Reading a minibinder interface through its mutations

The target is a t-SNARE coiled-coil homology domain-containing protein from Nostocales, possibly a single domain of it: MAITIISLSALSSELTPSVYAQPTRTDTLKSNLNNSVDFLNRGRDRFQRGDYKGAVEDFNQAIVLNPNDANAYYHRGLLLHKLGDNLNAVLNFDRALQLNPRYADAYFRRAGARYNIGDRPGTIQDLQLAAKFFQSQGNTKGYQQAQNLIKRLSTW

The starting design is a minibinder of 75 residues: MTDEEFERAEAVETRKRERADAQLRALAAQGHPVSLFSDEPPTAEVLRVIRRLQRTAAAFLRIYRRYEREQRRAA

Backbone model:
Amino acid sequence: MAITIISLSALSSELTPSVYAQPTRTDTLKSNLNNSVDFLNRGRDRFQRGDYKGAVEDFNQAIVLNPNDANAYYHRGLLLHKLGDNLNAVLNFDRALQLNPRYADAYFRRAGARYNIGDRPGTIQDLQLAAKFFQSQGNTKGYQQAQNLIKRLSTW
Amino acid sequence: MTDEEFERAEAVETRKRERADAQLRALAAQGHPVSLFSDEPPTAEVLRVIRRLQRTAAAFLRIYRRYEREQRRAA
């Protein structure tokens, strides 16, 4: 299952410029859909509803429009991990962490994907980093979850 | 190692990884706890597939580092 790349041609076919400056409903919708944040939010909604193909297309489009949005890479990583594409999930979390090195949730989720590709040292390291940033950011529940997983890994 | 040799070696490890990922998905569909976030420890079957993935990743990393060294020397 190859879900990593969505063709840019699908995005561009929805963008038709108005020649006579008369706004239409289609032009307004295409302008809103070019907004990276709108694509990211729709992709998240589609992911929650189980429309994984639509979610991939929206996350890809969000990244094309704003390649510096750590959130878009994070959510595409979540989707890839859900679909069992664990290595590409790790790569997307890597990019999210390059853009935001204090992204506790991204460390936490990368640990899950690293676990499924057999990277046990990386799993433990990421859980420790997640716990560190959860704690410093006031997320006690995330901190406890990360610490509990570190303890459980020591018994497996 | 040539670009073509690297691509062939990469493709072999990619196919192995894809098969093992499919095996994990099948185990998850059968109710095995495949996720780190599961409340239950992994079964022996899950651990066998994860160890295969670990070997595949290690093999790919060795191939990639050899290729990278040879590209830097040739440049």

The site is largely helical. The binder meets it with two helices and the loop between them. From that loop, L36 rests among target A111, G112, Y115, T123, L127, L149 and L153, while F37 lies against target F108, R109, G112 and L149. The loop then runs past target R152 and W156. Binder helix 1 reaches target G84, N86, L87 and N116, and helix 2 crosses target Y115, I117 and G118.

All structures and binding outcomes here are predictions, with no affinity measurement behind them. Each design mutates the best binder so far, called the reference, and is compared with it.

1. V34->I, in the binder loop, scores level with the starting design. Position 34 hydrogen-bonds to target N116 through its backbone, which isoleucine does just as valine does. The extra methyl group finds no new partner, and the reference keeps V34.

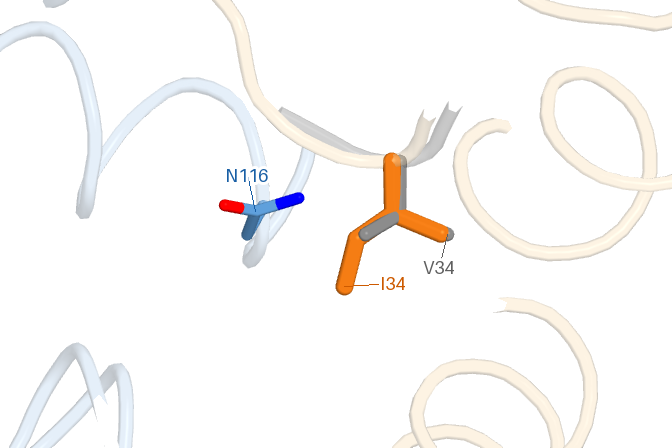
V34->I beside target N116, with the old side chain gray, the new one orange and target residues blue. Only one of the repeated predictions is pictured each time, with dashes for its possible hydrogen bonds; some don't hold up in repeat predictions, and the text doesn't count them.

2. D39->H/A57->Y gives a predicted gain and becomes the reference. Loop position 39 only grazes target R152 with either residue. On helix 2, alanine hardly reaches target I117, whereas tyrosine lies against target N86, L87 and I117 and hydrogen-bonds to N86 and the G84 backbone. The pose shifts, bringing binder E40 to target R152 and binder L47 to target W156, while helix 1 gives up contacts with target N86 and L87. Tyrosine's reach is a plausible explanation, but the two mutations are not separated.

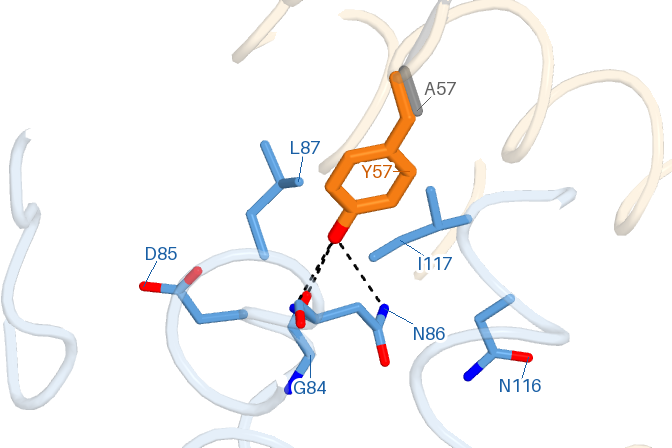
A57->Y near target G84, N86, L87 and I117, with the old binder laid onto the new pose.

3. L47->I/I50->R, both on helix 2, comes out behind in the prediction and is dropped. Position 47 loses its hold on target W156. Arginine retains contact with target Y115 and hydrogen-bonds to its backbone, but the pose shifts and the binder loop loses backbone bonds to target R152 and a contact with W156. Those losses may outweigh the new bond.

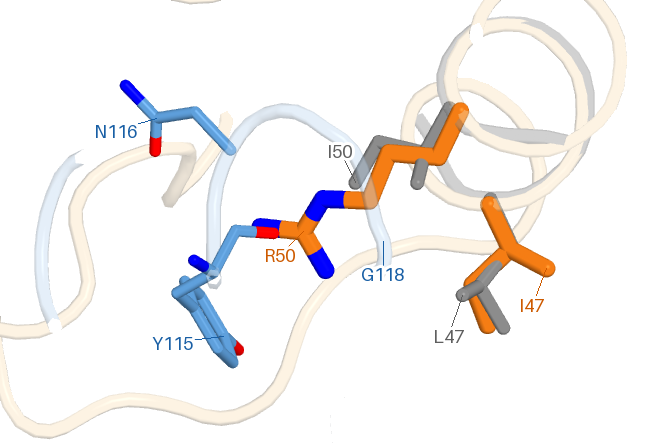
L47->I/I50->R with target Y115, N116 and G118, the old binder superimposed on the new pose.

4. E13->Y/L47->I scores above the reference, and both mutations carry forward. On helix 1, glutamate has no lasting partner, while tyrosine brushes the hydrophobic target residues L87 and I117. Here I47 does keep contact with target W156. The pose moves again, bringing binder R17 onto target L87 and binder L36 onto target G112 and L127, although binder P41 and Q54 lose contacts. The benefit may come from this overall reseating.

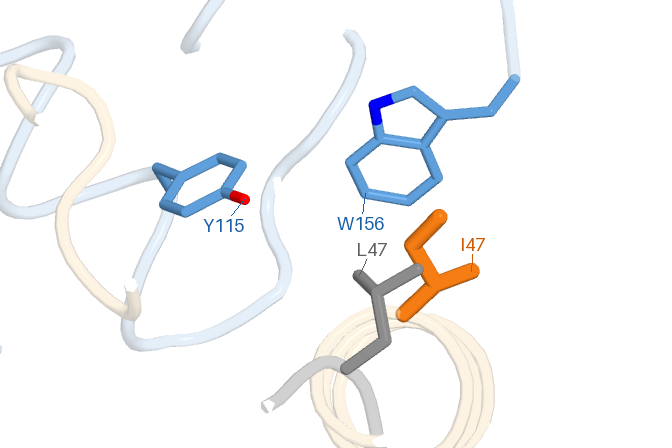
L47->I beside target Y115 and W156.

5. P41->L, in the loop, brings a large predicted loss. Proline rests against target R152, and the leucine variant has no reliable pose from which to read contacts. Because proline restricts the backbone, one inference is that it holds the loop in a shape that fits the site. The reference keeps it.

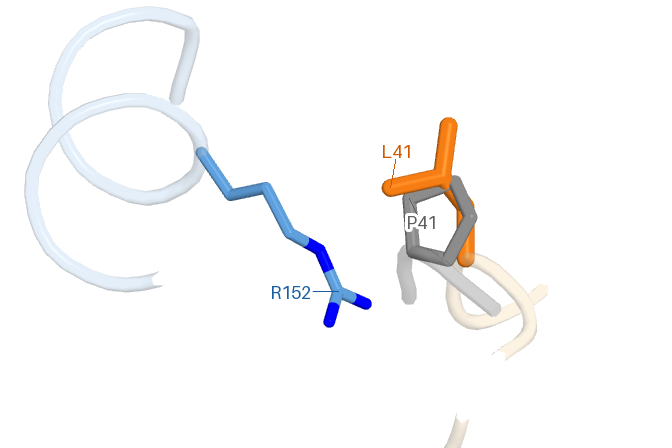
P41->L next to target R152.

6. E40->D/Q54->V is predicted to impair binding severely and is discarded. Loop position 40 stays in marginal contact with target R152, and valine on helix 2 touches target G118 and R120 as glutamine does. The contacts do not explain the drop. Valine's poor helix propensity or the shorter acid's effect on loop shape could contribute.

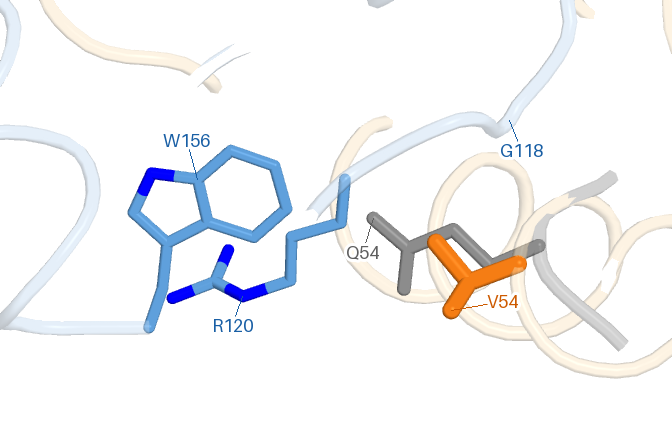
Q54->V with target G118, R120 and W156.

7. L36->F/Y57->R scores far below the reference and is not kept. Beforehand, L36 sits in the hydrophobic pocket around target A111, Y115 and L153, and Y57 has come to lie on target G118 and D119. The variant cannot be placed with confidence. Phenylalanine may fit the pocket poorly, or arginine may be a poor substitute for the tyrosine ring.

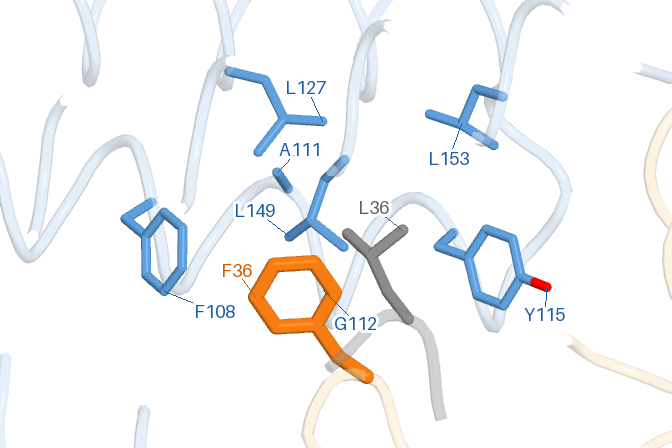
L36->F among target A111, Y115, L127 and L153, with the variant laid onto the earlier design's pose.

8. Q54->D, on helix 2, is predicted to improve binding and gives the new reference. Glutamine simply leans on target G118 and R120, whereas aspartate forms a salt bridge with R120. Binder L36 loses contact with target L127, but pairing a negative side chain with the target's positive one apparently more than compensates.

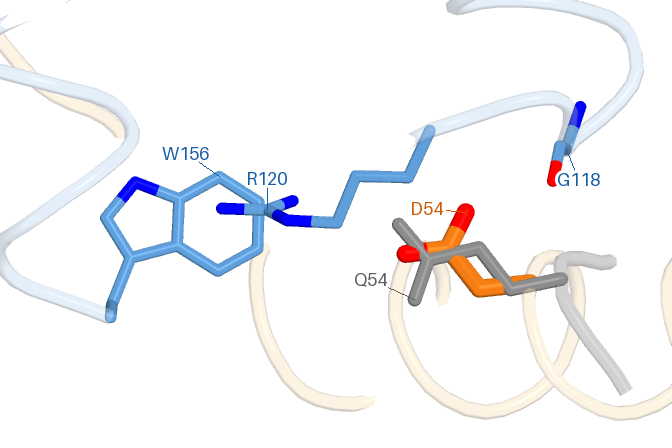
Q54->D with target G118, R120 and W156.

9. F37->Y/I50->L leaves the prediction about where it was, so the reference stands. In the loop, tyrosine keeps phenylalanine's contacts and adds hydrogen bonds to the backbone of target F108, R109 and G112. Leucine, like isoleucine, touches target Y115 and W156. A hydroxyl must shed water to enter an interface, which may offset the value of its new bonds.

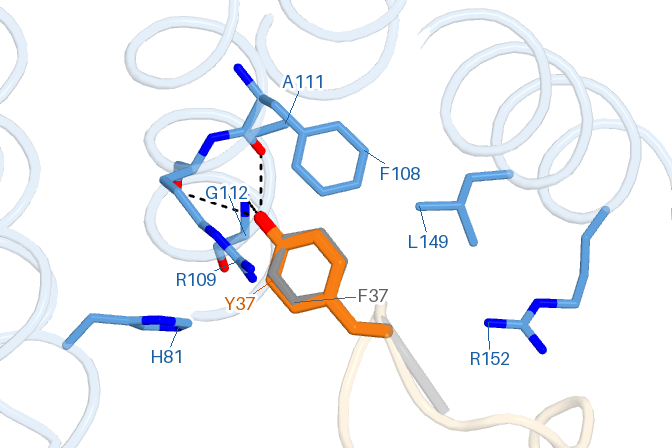
F37->Y among target F108, R109, G112 and L149.

10. F60->S, on helix 2, produces a predicted loss, and F60 stays. The ring covers target I3, near the start of the target chain, while the small, polar serine makes no stable contact. The salt bridge from binder D54 to target R120 also disappears, suggesting that this outlying hydrophobic contact helps position the helix.

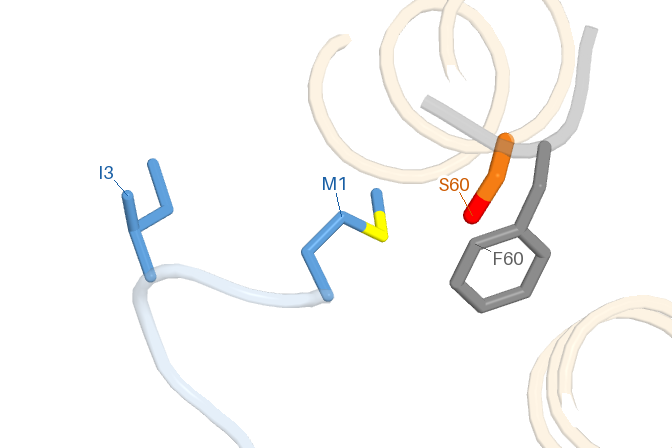
F60->S near target M1 and I3.

11. H39->P makes no appreciable difference to the prediction and is not adopted. Both residues hydrogen-bond to target R152 through the loop backbone. Proline lacks an amide hydrogen but still has a carbonyl to accept a bond, which probably explains why so different a residue is tolerated.

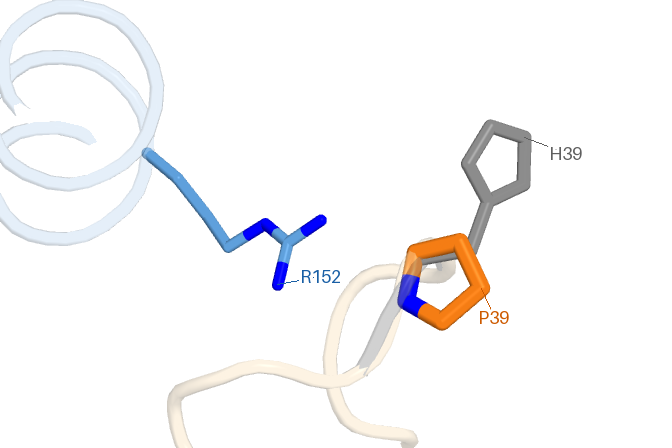
H39->P beside target R152.

12. I50->L scores on a par with the reference, which retains I50. Either isomer lies against the aromatic target residues Y115 and W156. Added contacts, from the binder L36 backbone to target R152 and from binder Y64 to target I5, bring no clear benefit. Comparison with design 9 suggests that F37->Y is roughly neutral too.

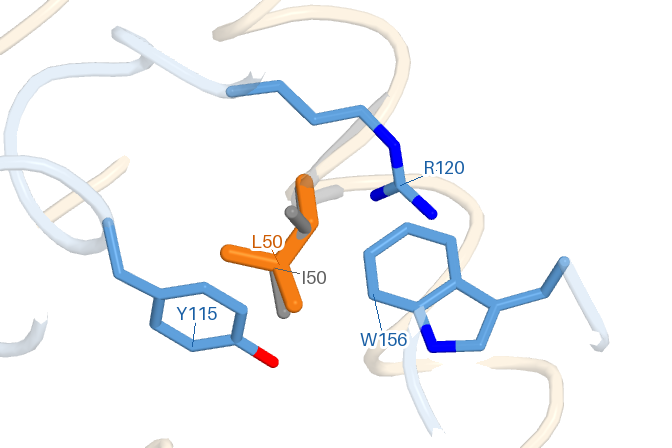
I50->L with target Y115, R120 and W156.

13. S38->Y/H39->E falls behind in the prediction and is set aside. Both loop positions keep their backbone hydrogen bonds to target R152, and binder L36 gains one, so the contacts leave the loss unexplained. Placing an acid near a target arginine does not guarantee a salt bridge, and none appears here.

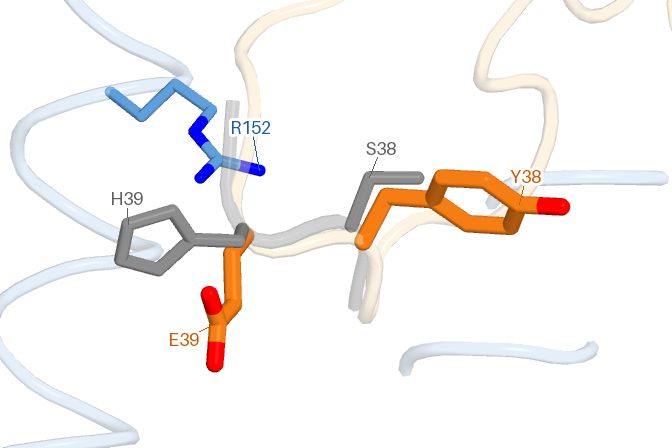
S38->Y/H39->E alongside target R152.

14. E10->R/I50->R comes out about even, leaving the reference unchanged. On helix 1, position 10 loses its contact with target A2. R50 still lies along target Y115 and W156 and adds hydrogen bonds to target N116 and the Y115 backbone, while binder P41 leaves target R152. Arginine's hydrocarbon stem may stand in for isoleucine, or gains and losses may cancel.

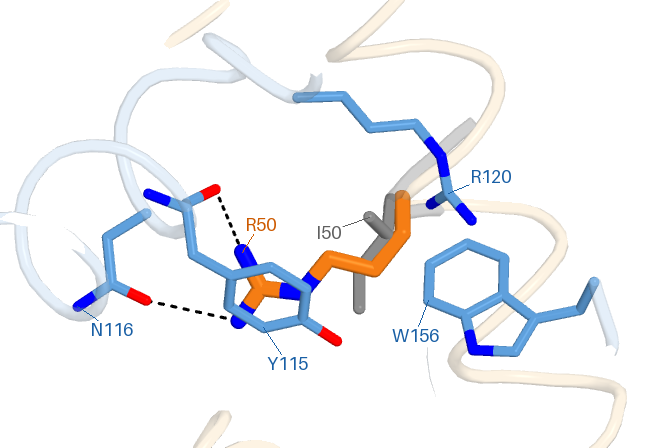
I50->R with target Y115, N116, R120 and W156.

15. R51->L/Y57->Q, both on helix 2, shows a large predicted loss and is rejected. Leucine still touches target W156 but cannot make arginine's hydrogen bond to its backbone. Glutamine only skims the target I117 to D119 stretch that tyrosine covers. Binder Y13, R17 and L53 also lose contacts with that stretch, so the region appears to loosen, although either mutation could be responsible.

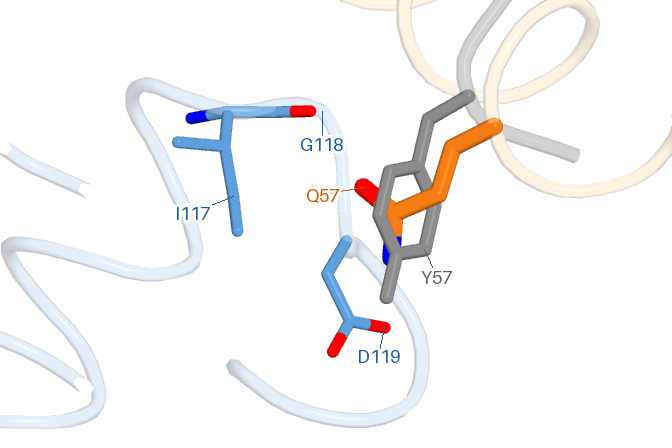
Y57->Q over target I117, G118 and D119.

16. L36->W/L53->H ends far behind in the prediction, and both leucines stay. In the reference, L36 contacts target A111, Y115 and L153, and L53 on helix 2 contacts target I117 and G118. No dependable pose emerges for the variant. Tryptophan may be too bulky for the pocket, and histidine too polar for its neighbors.

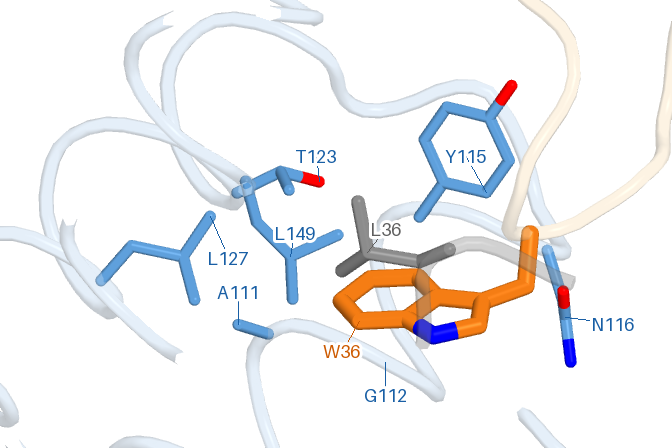
L36->W among target A111, G112, Y115, L127 and L149.

17. L36->F/I50->R is predicted to impair binding greatly and is not carried forward. The ring touches target A111, G112, Y115, T123, L127 and L149 but loses L153, and neighboring binder F37 comes away from target R109 and G112. R50 hydrogen-bonds to target Y115 but loses W156. Since R50 is tolerated in design 14, suspicion falls on F36, which may enter the pocket at its neighbor's expense.

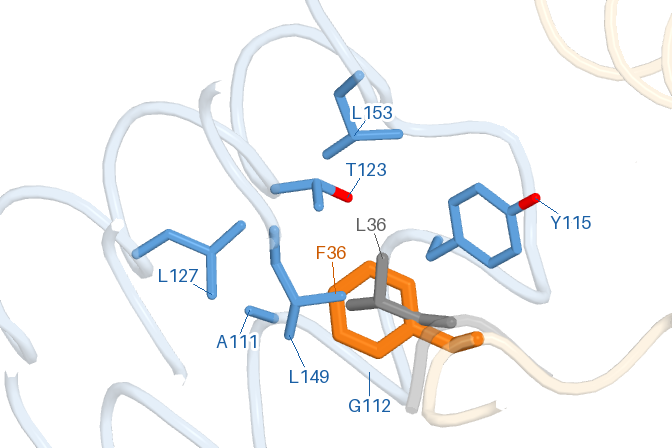
L36->F among target A111, Y115, T123, L127, L149 and L153.

18. E40->W, in the loop, scores far below the reference, so E40 is retained. The backbone bond to target R152 survives, and the local contacts offer no explanation. Farther away, binder Y13 and R17 lose target I117, and binder L53 loses target G118. With design 6, this hints that glutamate helps the loop seat the binder in a way that charge alone may not supply.

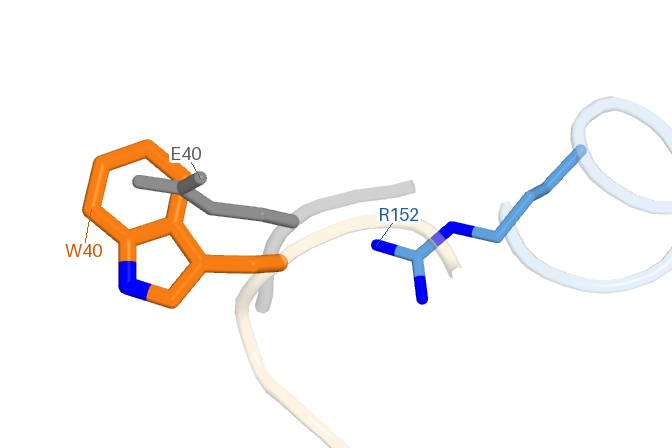
E40->W next to target R152.

The best binder overall is design 8, which carries E13->Y/D39->H/L47->I/Q54->D/A57->Y. It scores far above the start, and its interface is predicted with confidence.

Its sequence is: MTDEEFERAEAVYTRKRERADAQLRALAAQGHPVSLFSHEPPTAEVIRVIRRLDRTYAAFLRIYRRYEREQRRAA

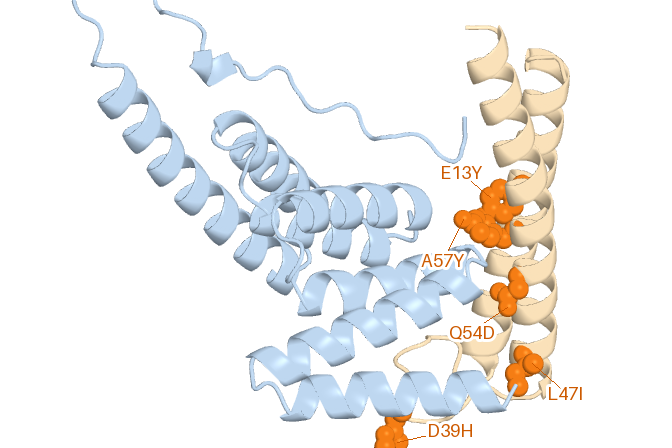
The final complex, with the target pale blue, the binder pale orange and side chains that differ from the start as orange spheres.

The predictions favor a binder loop that presents leucine at 36 to target A111, Y115 and L153, and phenylalanine or tyrosine at 37 to target F108, R109, G112 and L149. Binder positions 38 to 40 hold target R152 through their backbone, yet their side chains can still matter. Position 39 accepts histidine or proline, while S38, E40 and the adjacent P41 are best left in place.

On helix 2, the predictions favor aliphatic residues at 47 and 50 against target W156 and Y115, aspartate at 54 opposite target R120, and phenylalanine at 60 against target I3. Paired mutations also support keeping R51 at target W156, and L53 and Y57 over target I117 to D119, with Y13 approaching target I117 from helix 1.

The changes to avoid are a large aromatic at 36, which appears only in designs with large predicted losses, though never alone, along with tryptophan at 40, leucine in place of P41, and polar replacements for the rings at 57 and 60. Extra hydrogen bonds are no assurance of better predicted binding, so a new contact should be weighed against what the rest of the interface gives up.